Design review of a nanobody against a coffee lipid-transfer protein

The target is a non-specific lipid-transfer protein from Coffea arabica.

Target sequence: MAKTTVHCYVWLIVATALIVRPSKAFDCIGAQQELIPCLSYLQAADPTPSIECCSGAQDVANSANSSKDDLQSACQCLKSAAQTYPDINYDNAKQLPALCNVNLNITIDPNIDCTKL

Starting nanobody, numbered sequentially along the chain: QVQLQESGGGLVQAGGSLRLSCAASGRIDSNTIFGWFRQAPGKEREFVATINWGNGKTYYTDSVKGRFTISRDNAKNTVYLQMNSLKPDDTAVYYCAAYVIRSVYSGSPRGLIYWGQGTQVTVSS

Predicted complex (target, then binder):
């Protein structure tokens, strides 16, 4: 009984650790924080993105490109976030990855279907 | 709804220090991002620093790294900007902003941005 109970407890701990195994889920709040420096460019107040904007965009791209699930989550995050801010210039949003030399498979576009990425 | 009031601006000599405060009223949830921005005469408003209210994560514009520190005091609903080694180029009106960020999982209404009225910082040579 004691040996069997301890064995079952060990397997339960291992199983719960595997279930709760940390994965790198896309952090939507953190991504939005890092992209705040991009707002002046995205709202067409500045003609080019700043160094801080491009650094944030690179970090967001690295997180988004980690998996298909992360890419879809990033897409939903950024689509929803863009609707929060007034006067987003979507042409500037489209050009942002190229201007920052960032490989991002998402375009900030109010009509994007994030499920088809 | 959030209301923001900046204070602590003033005149200071180059090399000096100043601490700005941004007192927030109303409900502050853990998803709020606070920021400091500044606008010099004849220039666009520019990013200075942000802090995540919940986890304390910070970001800075390059020109202030190592000189400015953003911090928070959750008990006082206040965000600070400690400005050290001030330069004449730091002269501007400093604005506090709160970005209430909508979670993709909440189903809540869109996020909101709140701005303070600004506080003047003047750095003399």
């Amino acid at each position: 009984m004691a040996k069997t109970t301890v064995h079952c407890y060990v397997w339960l701990i291992v199983a719960t650790a595997l279930i709760v195994r940390p994965s790198k889920a896309f952090d939507c709040i953190g991504a939005q924080q890092e992209l705040i420096p991009c707002l002046s460019y995205l709202q067409a107040a500045d003609p080019t993105p700043s160094i801080e904007c491009c650094s944030g965009a690179q970090d967001v791209a690295n997180s988004a490109n980690s998996s298909k699930d992360d890419l879809q989550s990033a897409c939903q995050c950024l689509k929803s976030a863009a609707q929060t801010y007034p006067d987003i210039n979507y042409d500037n949003a489209k050009q942002l990855p190229a201007l920052c030399n960032v490989n991002l498979n998402i375009t900030i576009d109010p009509n994007i279907d994030c499920t088809k990425l | 709804q959030v209301q923001l009031q900046e204070s602590g601006g003033g005149l200071v000599q180059a090399g000096g220090s100043l601490r700005l405060s941004c007192a927030a009223s109303g409900r502050i949830d853990s998803n709020t991002i606070f920021g400091w921005f500044r606008q010099a005469p004849g220039k666009e408003r520019e990013f200075v620093a942000t802090i995540n209210w919940g986890n304390g994560k910070t970001y800075y514009t390059d020109s202030v790294k190592g000189r400015f520190t953003i911090s928070r005091d959750n008990a006082k609903n206040t965000v600070y900007l400690q400005m050290n080694s001030l330069k004449p180029d730091d002269t501007a009106v400093y604005y506090c902003a709160a970005y209430v960020i909508r979670s993709v999982y909440s189903g809540s209404p869109r996020g909101l941005i709140y701005w303070g009225q600004g506080t003047q910082v003047t750095v003399s040579s």

All structures and binding outcomes described here are computed predictions, not laboratory measurements.

The first candidate carries R102H in the nanobody's CDR3, and predicted binding is essentially unchanged. The arginine only grazes target Q32, and the histidine has no persistent contact with the target. Giving up a long, positively charged side chain at no apparent cost suggests that this position contributes little. The starting design remains the parent sequence, the best design so far and the one on which the next candidate is built.

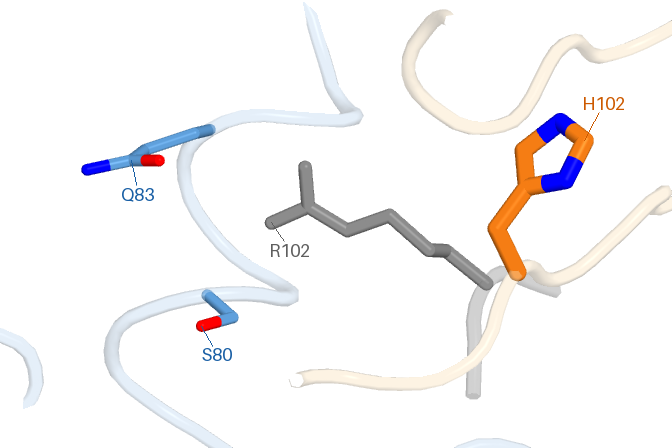
R102H is shown near target S80 and Q83, with the old side chain in gray, the new one in orange and target residues in blue. In every panel, a dashed line is a polar contact in that particular model; some don't hold up in repeat predictions, and the text doesn't count them.

With Y59Q in CDR2, predicted binding is greatly reduced. The tyrosine lies against Q33 and E34 on a target helix and hydrogen bonds to E34. With glutamine in its place, the nanobody cannot be positioned reliably on the target, so there are no new contacts to compare. Glutamine can also form hydrogen bonds, but it is flexible and lacks a broad, flat face, which suggests that the ring's packing is an important part of what tyrosine supplies. The substitution is dropped.

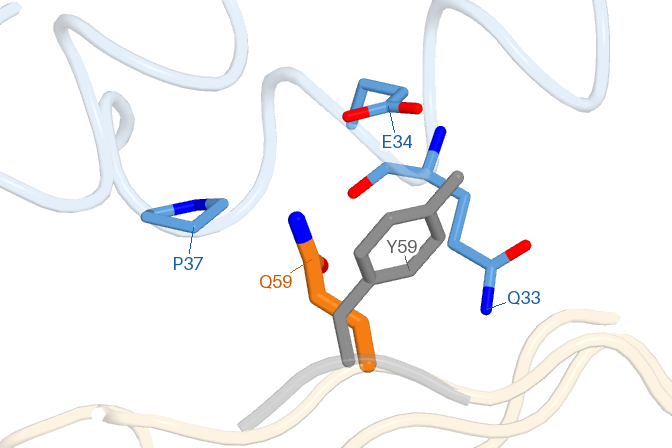
Y59Q is shown with target Q33, E34 and P37.

The next candidate combines two CDR3 substitutions, S103D/R110K, and predicted binding is improved. Neither serine nor aspartate at 103 makes a steady contact with the target. At 110, the arginine only brushes target Q83 and T84, whereas the lysine settles against Q83. That closer fit could help, as could an indirect effect of the new negative charge on the loop, but the two changes arrive together and neither can be given the credit. Both enter the parent sequence.

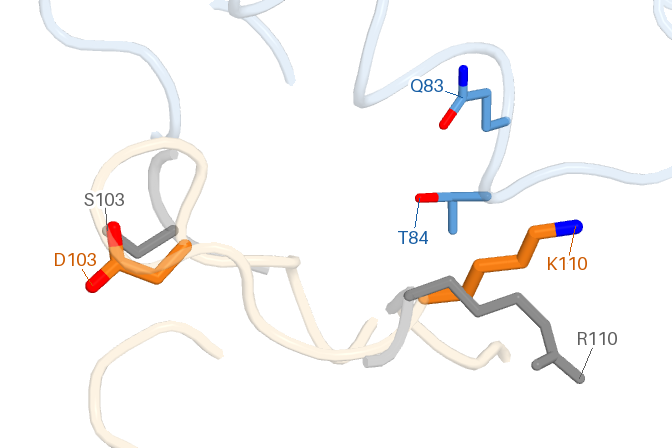
S103D/R110K is shown with target Q83 and T84.

V104T/K110R, also in CDR3, reduces predicted binding. In the parent sequence, V104 rests against target C28, Q76 and C77. The threonine gives up that packing and instead has a backbone-mediated hydrogen bond with target S80, while the restored arginine at 110 goes back to a marginal touch on Q83 and T84. Packing is lost at both positions, so this candidate alone cannot show which loss matters. The parent sequence keeps V104 and K110.

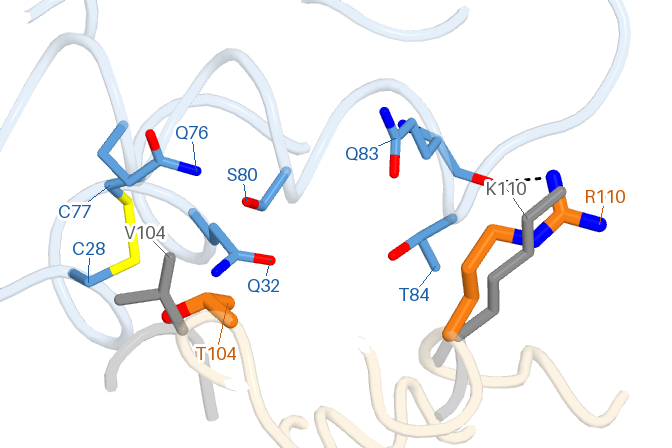
V104T/K110R is shown with target C28, Q32, Q76, C77, S80, Q83 and T84.

When V104T is made alone, predicted binding is again reduced. The valine's contacts with target C28, Q76 and C77 disappear, and this time the threonine holds no steady contact in their place. The two side chains have nearly the same shape, with a hydroxyl replacing a methyl group, so the likely problem is polarity: a patch that includes cysteine sulfur suits a nonpolar partner. This substitution is enough to do harm without any change at 110, and valine stays.

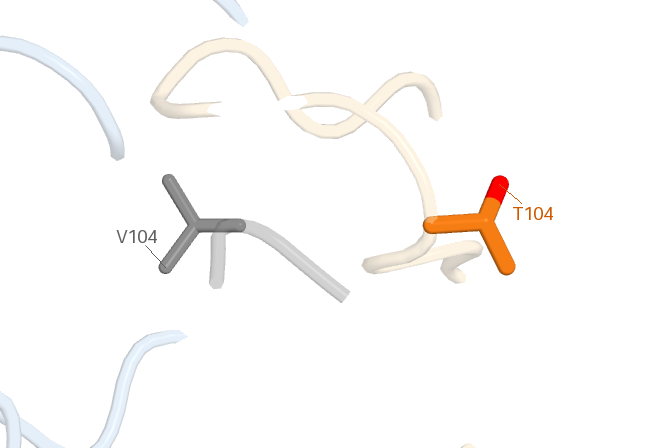
V104T is shown with the old nanobody laid onto the new pose and no target residue near enough to draw.

Predicted binding is improved by L112H, further along CDR3. Leucine and histidine both make only glancing contact with target T84, so the local contacts do not explain the gain. The visible difference lies in CDR1, where nanobody I33 now also reaches target I29. The substitution may subtly alter how the loops sit, though that is an inference. H112 joins D103 and K110 in the parent sequence.

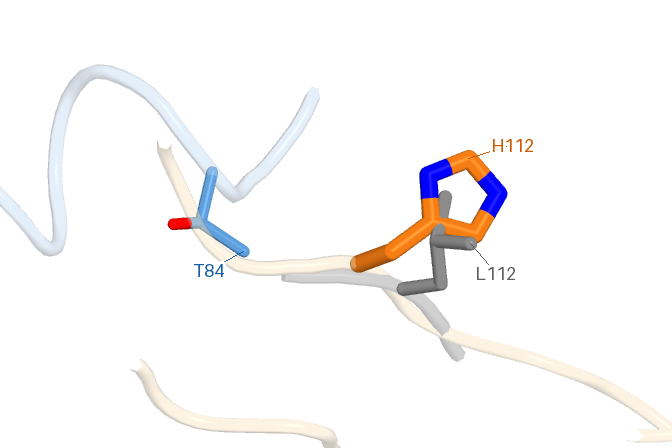
L112H is shown with target T84.

N52S in CDR2 leaves predicted binding about where it was. The asparagine skims target I29 and Q33, and the shorter serine keeps only the faint contact with Q33. The position appears to lie at the margin of the contact surface, where either small polar residue serves. The parent sequence retains N52.

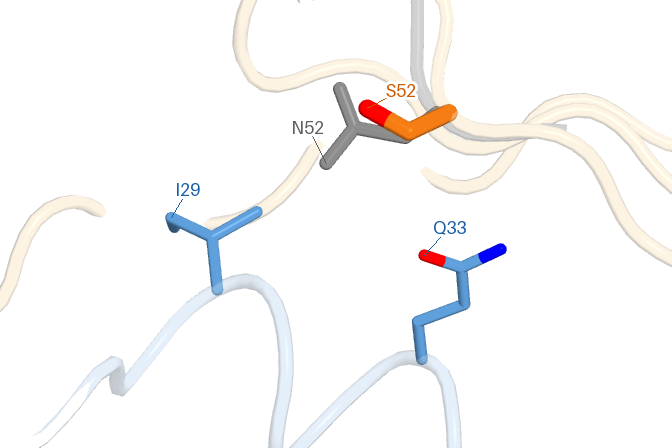
N52S is shown with target I29 and Q33.

For Y105R in CDR3, predicted binding is reduced. The tyrosine leans against target K24 and S73, and the arginine finds no lasting partner. An aromatic ring can lie along the hydrocarbon part of a lysine side chain, whereas arginine would bring a positive charge toward another positive charge. Lost packing and repulsion are both plausible causes, and the substitution is not kept.

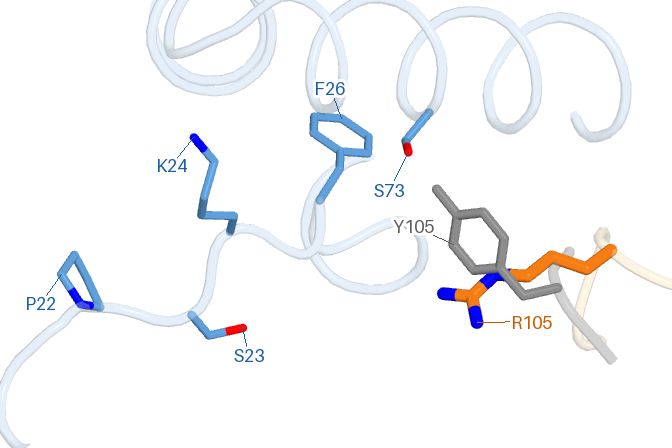
Y105R is shown with target P22, S23, K24, F26 and S73.

Y59G/I113L pairs a CDR2 substitution with one in CDR3, and predicted binding is reduced. Glycine has no side chain to replace the tyrosine's contacts with target Q33 and E34, while leucine at 113 still meets target Y85 as isoleucine does. The pose also shifts. Nanobody T50 loses its hydrogen bond to target Q33, and both T50 and I33 lose contact with target I36. New contacts form between nanobody I33 and target Q32, nanobody F37 and target L39, and nanobody F47 and target I36, but they evidently do not compensate. Given the result for Y59Q, the missing ring is the likelier cause, although I113L is not tested separately. Neither substitution is carried forward.

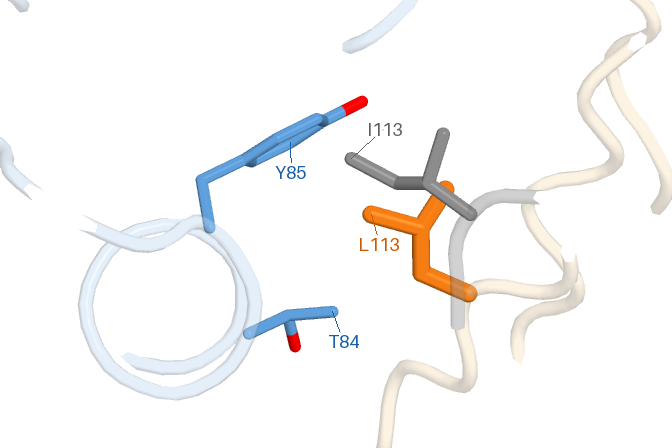
The I113L substitution of this candidate is shown with target T84 and Y85.

The CDR3 substitution I101T reduces predicted binding. Isoleucine spans target I29 and Q32, while the smaller, more polar threonine reaches only I29. The nanobody moves, and its Y99 leaves the hydrophobic target residues I36 and L39 to lie against Q32 and T84, with a hydrogen bond to Q32. Nanobody I33 loses target I36 as well. The isoleucine therefore seems to help hold neighboring side chains over the hydrophobic patch, and a new hydrogen bond does not make up for their displacement. I101 stays.

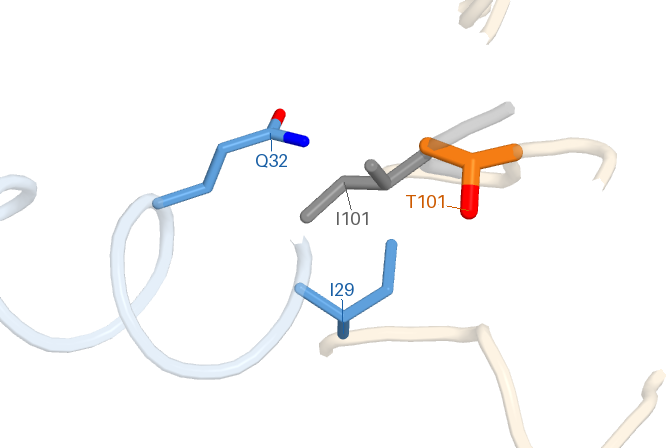
I101T is shown with target I29 and Q32.

With K110R alone, made in a parent sequence that now includes H112, predicted binding is unchanged or nearly so. Here the arginine lies against target Q83 just as the lysine does. Either long, basic side chain can apparently fill the role, which cautions against attributing the earlier S103D/R110K gain to lysine itself. The parent sequence keeps K110.

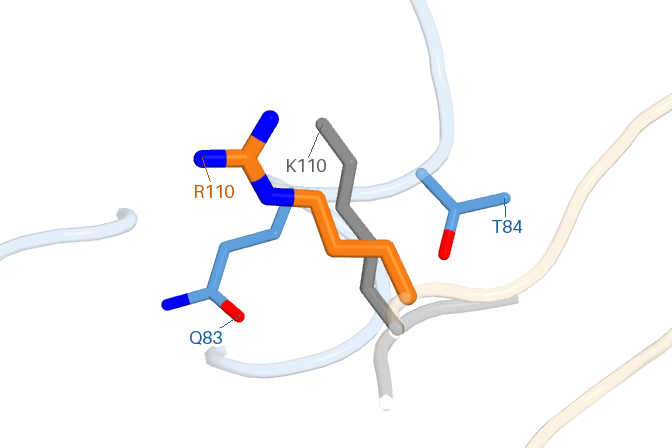
K110R is shown with target Q83 and T84.

At the neighboring CDR3 position, G111K reduces predicted binding. The glycine sits just within reach of target T84, the lysine makes no stable contact, and nanobody I33 loses its contact with target I29. Glycine permits backbone angles and close approaches that other residues do not, so a long, charged replacement may disturb the shape of the loop. G111 is retained.

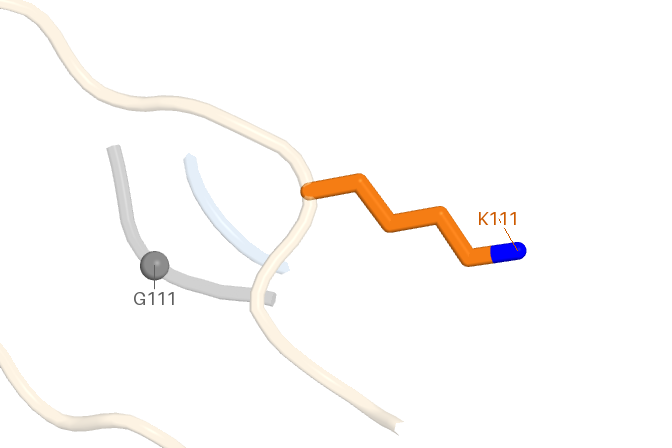
G111K is shown with the old nanobody laid onto the new pose and no target residue close enough to draw.

Y99F removes a single hydroxyl group from CDR3, and predicted binding is improved. Phenylalanine contacts the same target residues as tyrosine: I36, L39 and Y85. These form a largely nonpolar surface, and the tyrosine in the parent sequence shows no hydrogen bond to the target. The probable benefit is that the ring keeps its packing without the cost of drawing an unpaired polar group out of water. F99 becomes part of the parent sequence.

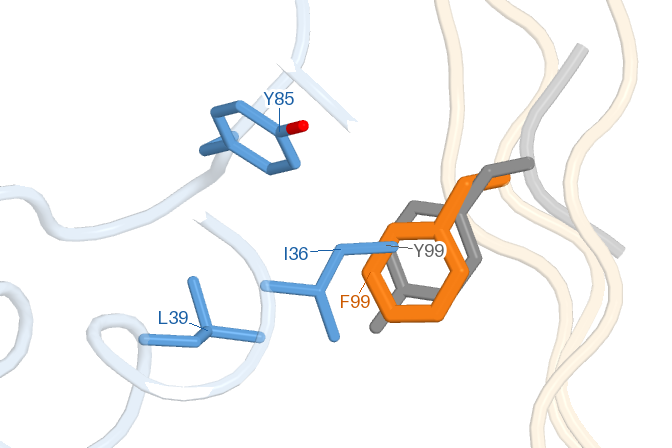
Y99F is shown with target I36, L39 and Y85.

Predicted binding is about the same with H112N in CDR3. Asparagine, like histidine, only grazes target T84, so the histidine ring does not appear to be required. Taken with the earlier gain over leucine, this may reflect a preference for a polar residue at a peripheral position. The parent sequence keeps H112.

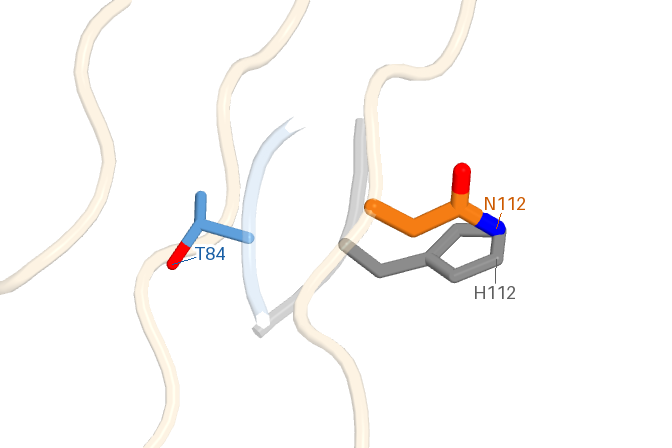
H112N is shown with target T84.

I33T/K110Y changes CDR1 and CDR3 together, and predicted binding is sharply reduced. Nanobody I33 contacts target I29, Q33 and I36, and threonine keeps the latter two but loses I29. Tyrosine at 110 fails to maintain the lysine's contact with target Q83. Added packing between framework T61 and target E52 does not rescue the design. Less nonpolar surface at 33 and the loss of a flexible, basic side chain at 110 could each contribute, and both substitutions are discarded.

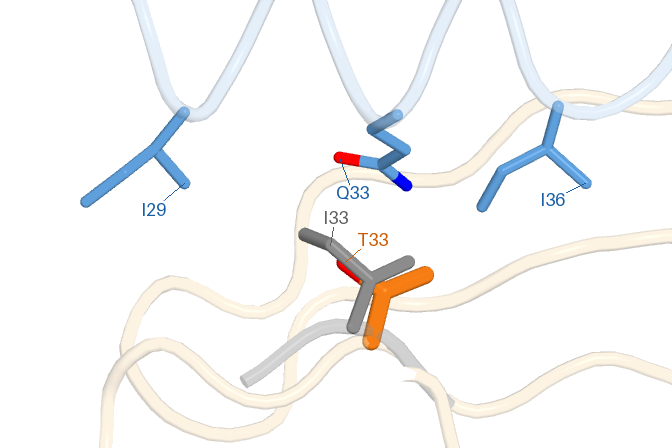
The I33T substitution of this candidate is shown with target I29, Q33 and I36.

With I33H alone in CDR1, predicted binding is reduced by a large margin. The isoleucine fits among target I29, Q33 and I36, but with histidine no dependable binding pose emerges. A rigid, polar ring is probably a poor match for a site flanked by two isoleucines, a reading that also fits the result with threonine. The parent sequence keeps I33.

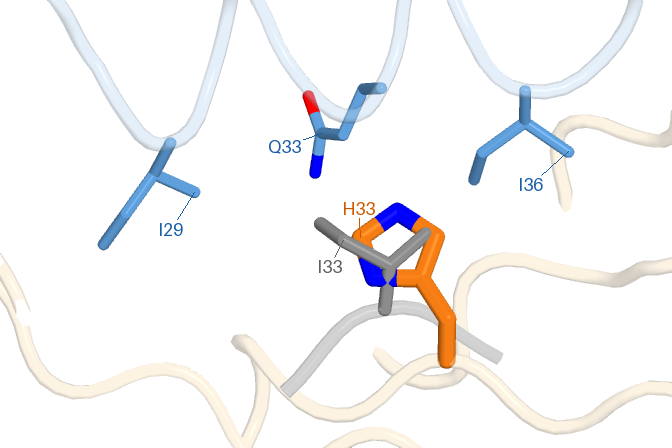
I33H is shown with target I29, Q33 and I36.

The best design overall is Y99F/S103D/R110K/L112H, with all its substitutions in CDR3. Its predicted binding is greatly improved over the starting nanobody, and its interface is modelled with confidence.

Final nanobody sequence: QVQLQESGGGLVQAGGSLRLSCAASGRIDSNTIFGWFRQAPGKEREFVATINWGNGKTYYTDSVKGRFTISRDNAKNTVYLQMNSLKPDDTAVYYCAAFVIRDVYSGSPKGHIYWGQGTQVTVSS

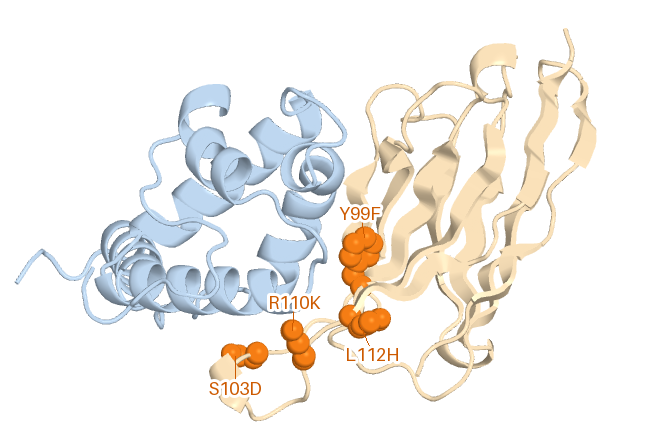
The final complex is shown with the target in pale blue, the nanobody in pale orange and the side chains that differ from the start as orange spheres.

The predictions favor a binder that covers the helical target surface running from I29 to L39, together with the loop residue Y85, using mainly nonpolar side chains. On the nanobody, that means isoleucine at 33 against target I29, Q33 and I36, isoleucine at 101 against target I29 and Q32, and phenylalanine at 99 against target I36, L39 and Y85, which I113 also contacts. Tyrosine is favored at 59, across target Q33 and E34, and at 105. Valine is preferred to threonine at 104, although its partners vary between models and it ends up against target S80.

Around this core, nanobody T50 and K57 hydrogen bond to target Q33, and framework T61 and D62 to target E52, with F47 lying against target P37 and E52. These positions are untested, including the close approach of like charges between nanobody D62 and target E52. The models accept lysine or arginine at 110 beside target Q83, and favor glycine at 111 and histidine or asparagine at 112. D103 is retained without its contribution being isolated, while nanobody positions 52 and 102 tolerate the changes tried. The predictions argue against polar replacements at 33, 101 and 104, removing the rings at 59 and 105, placing lysine at 111, and trading nonpolar packing for a new hydrogen bond.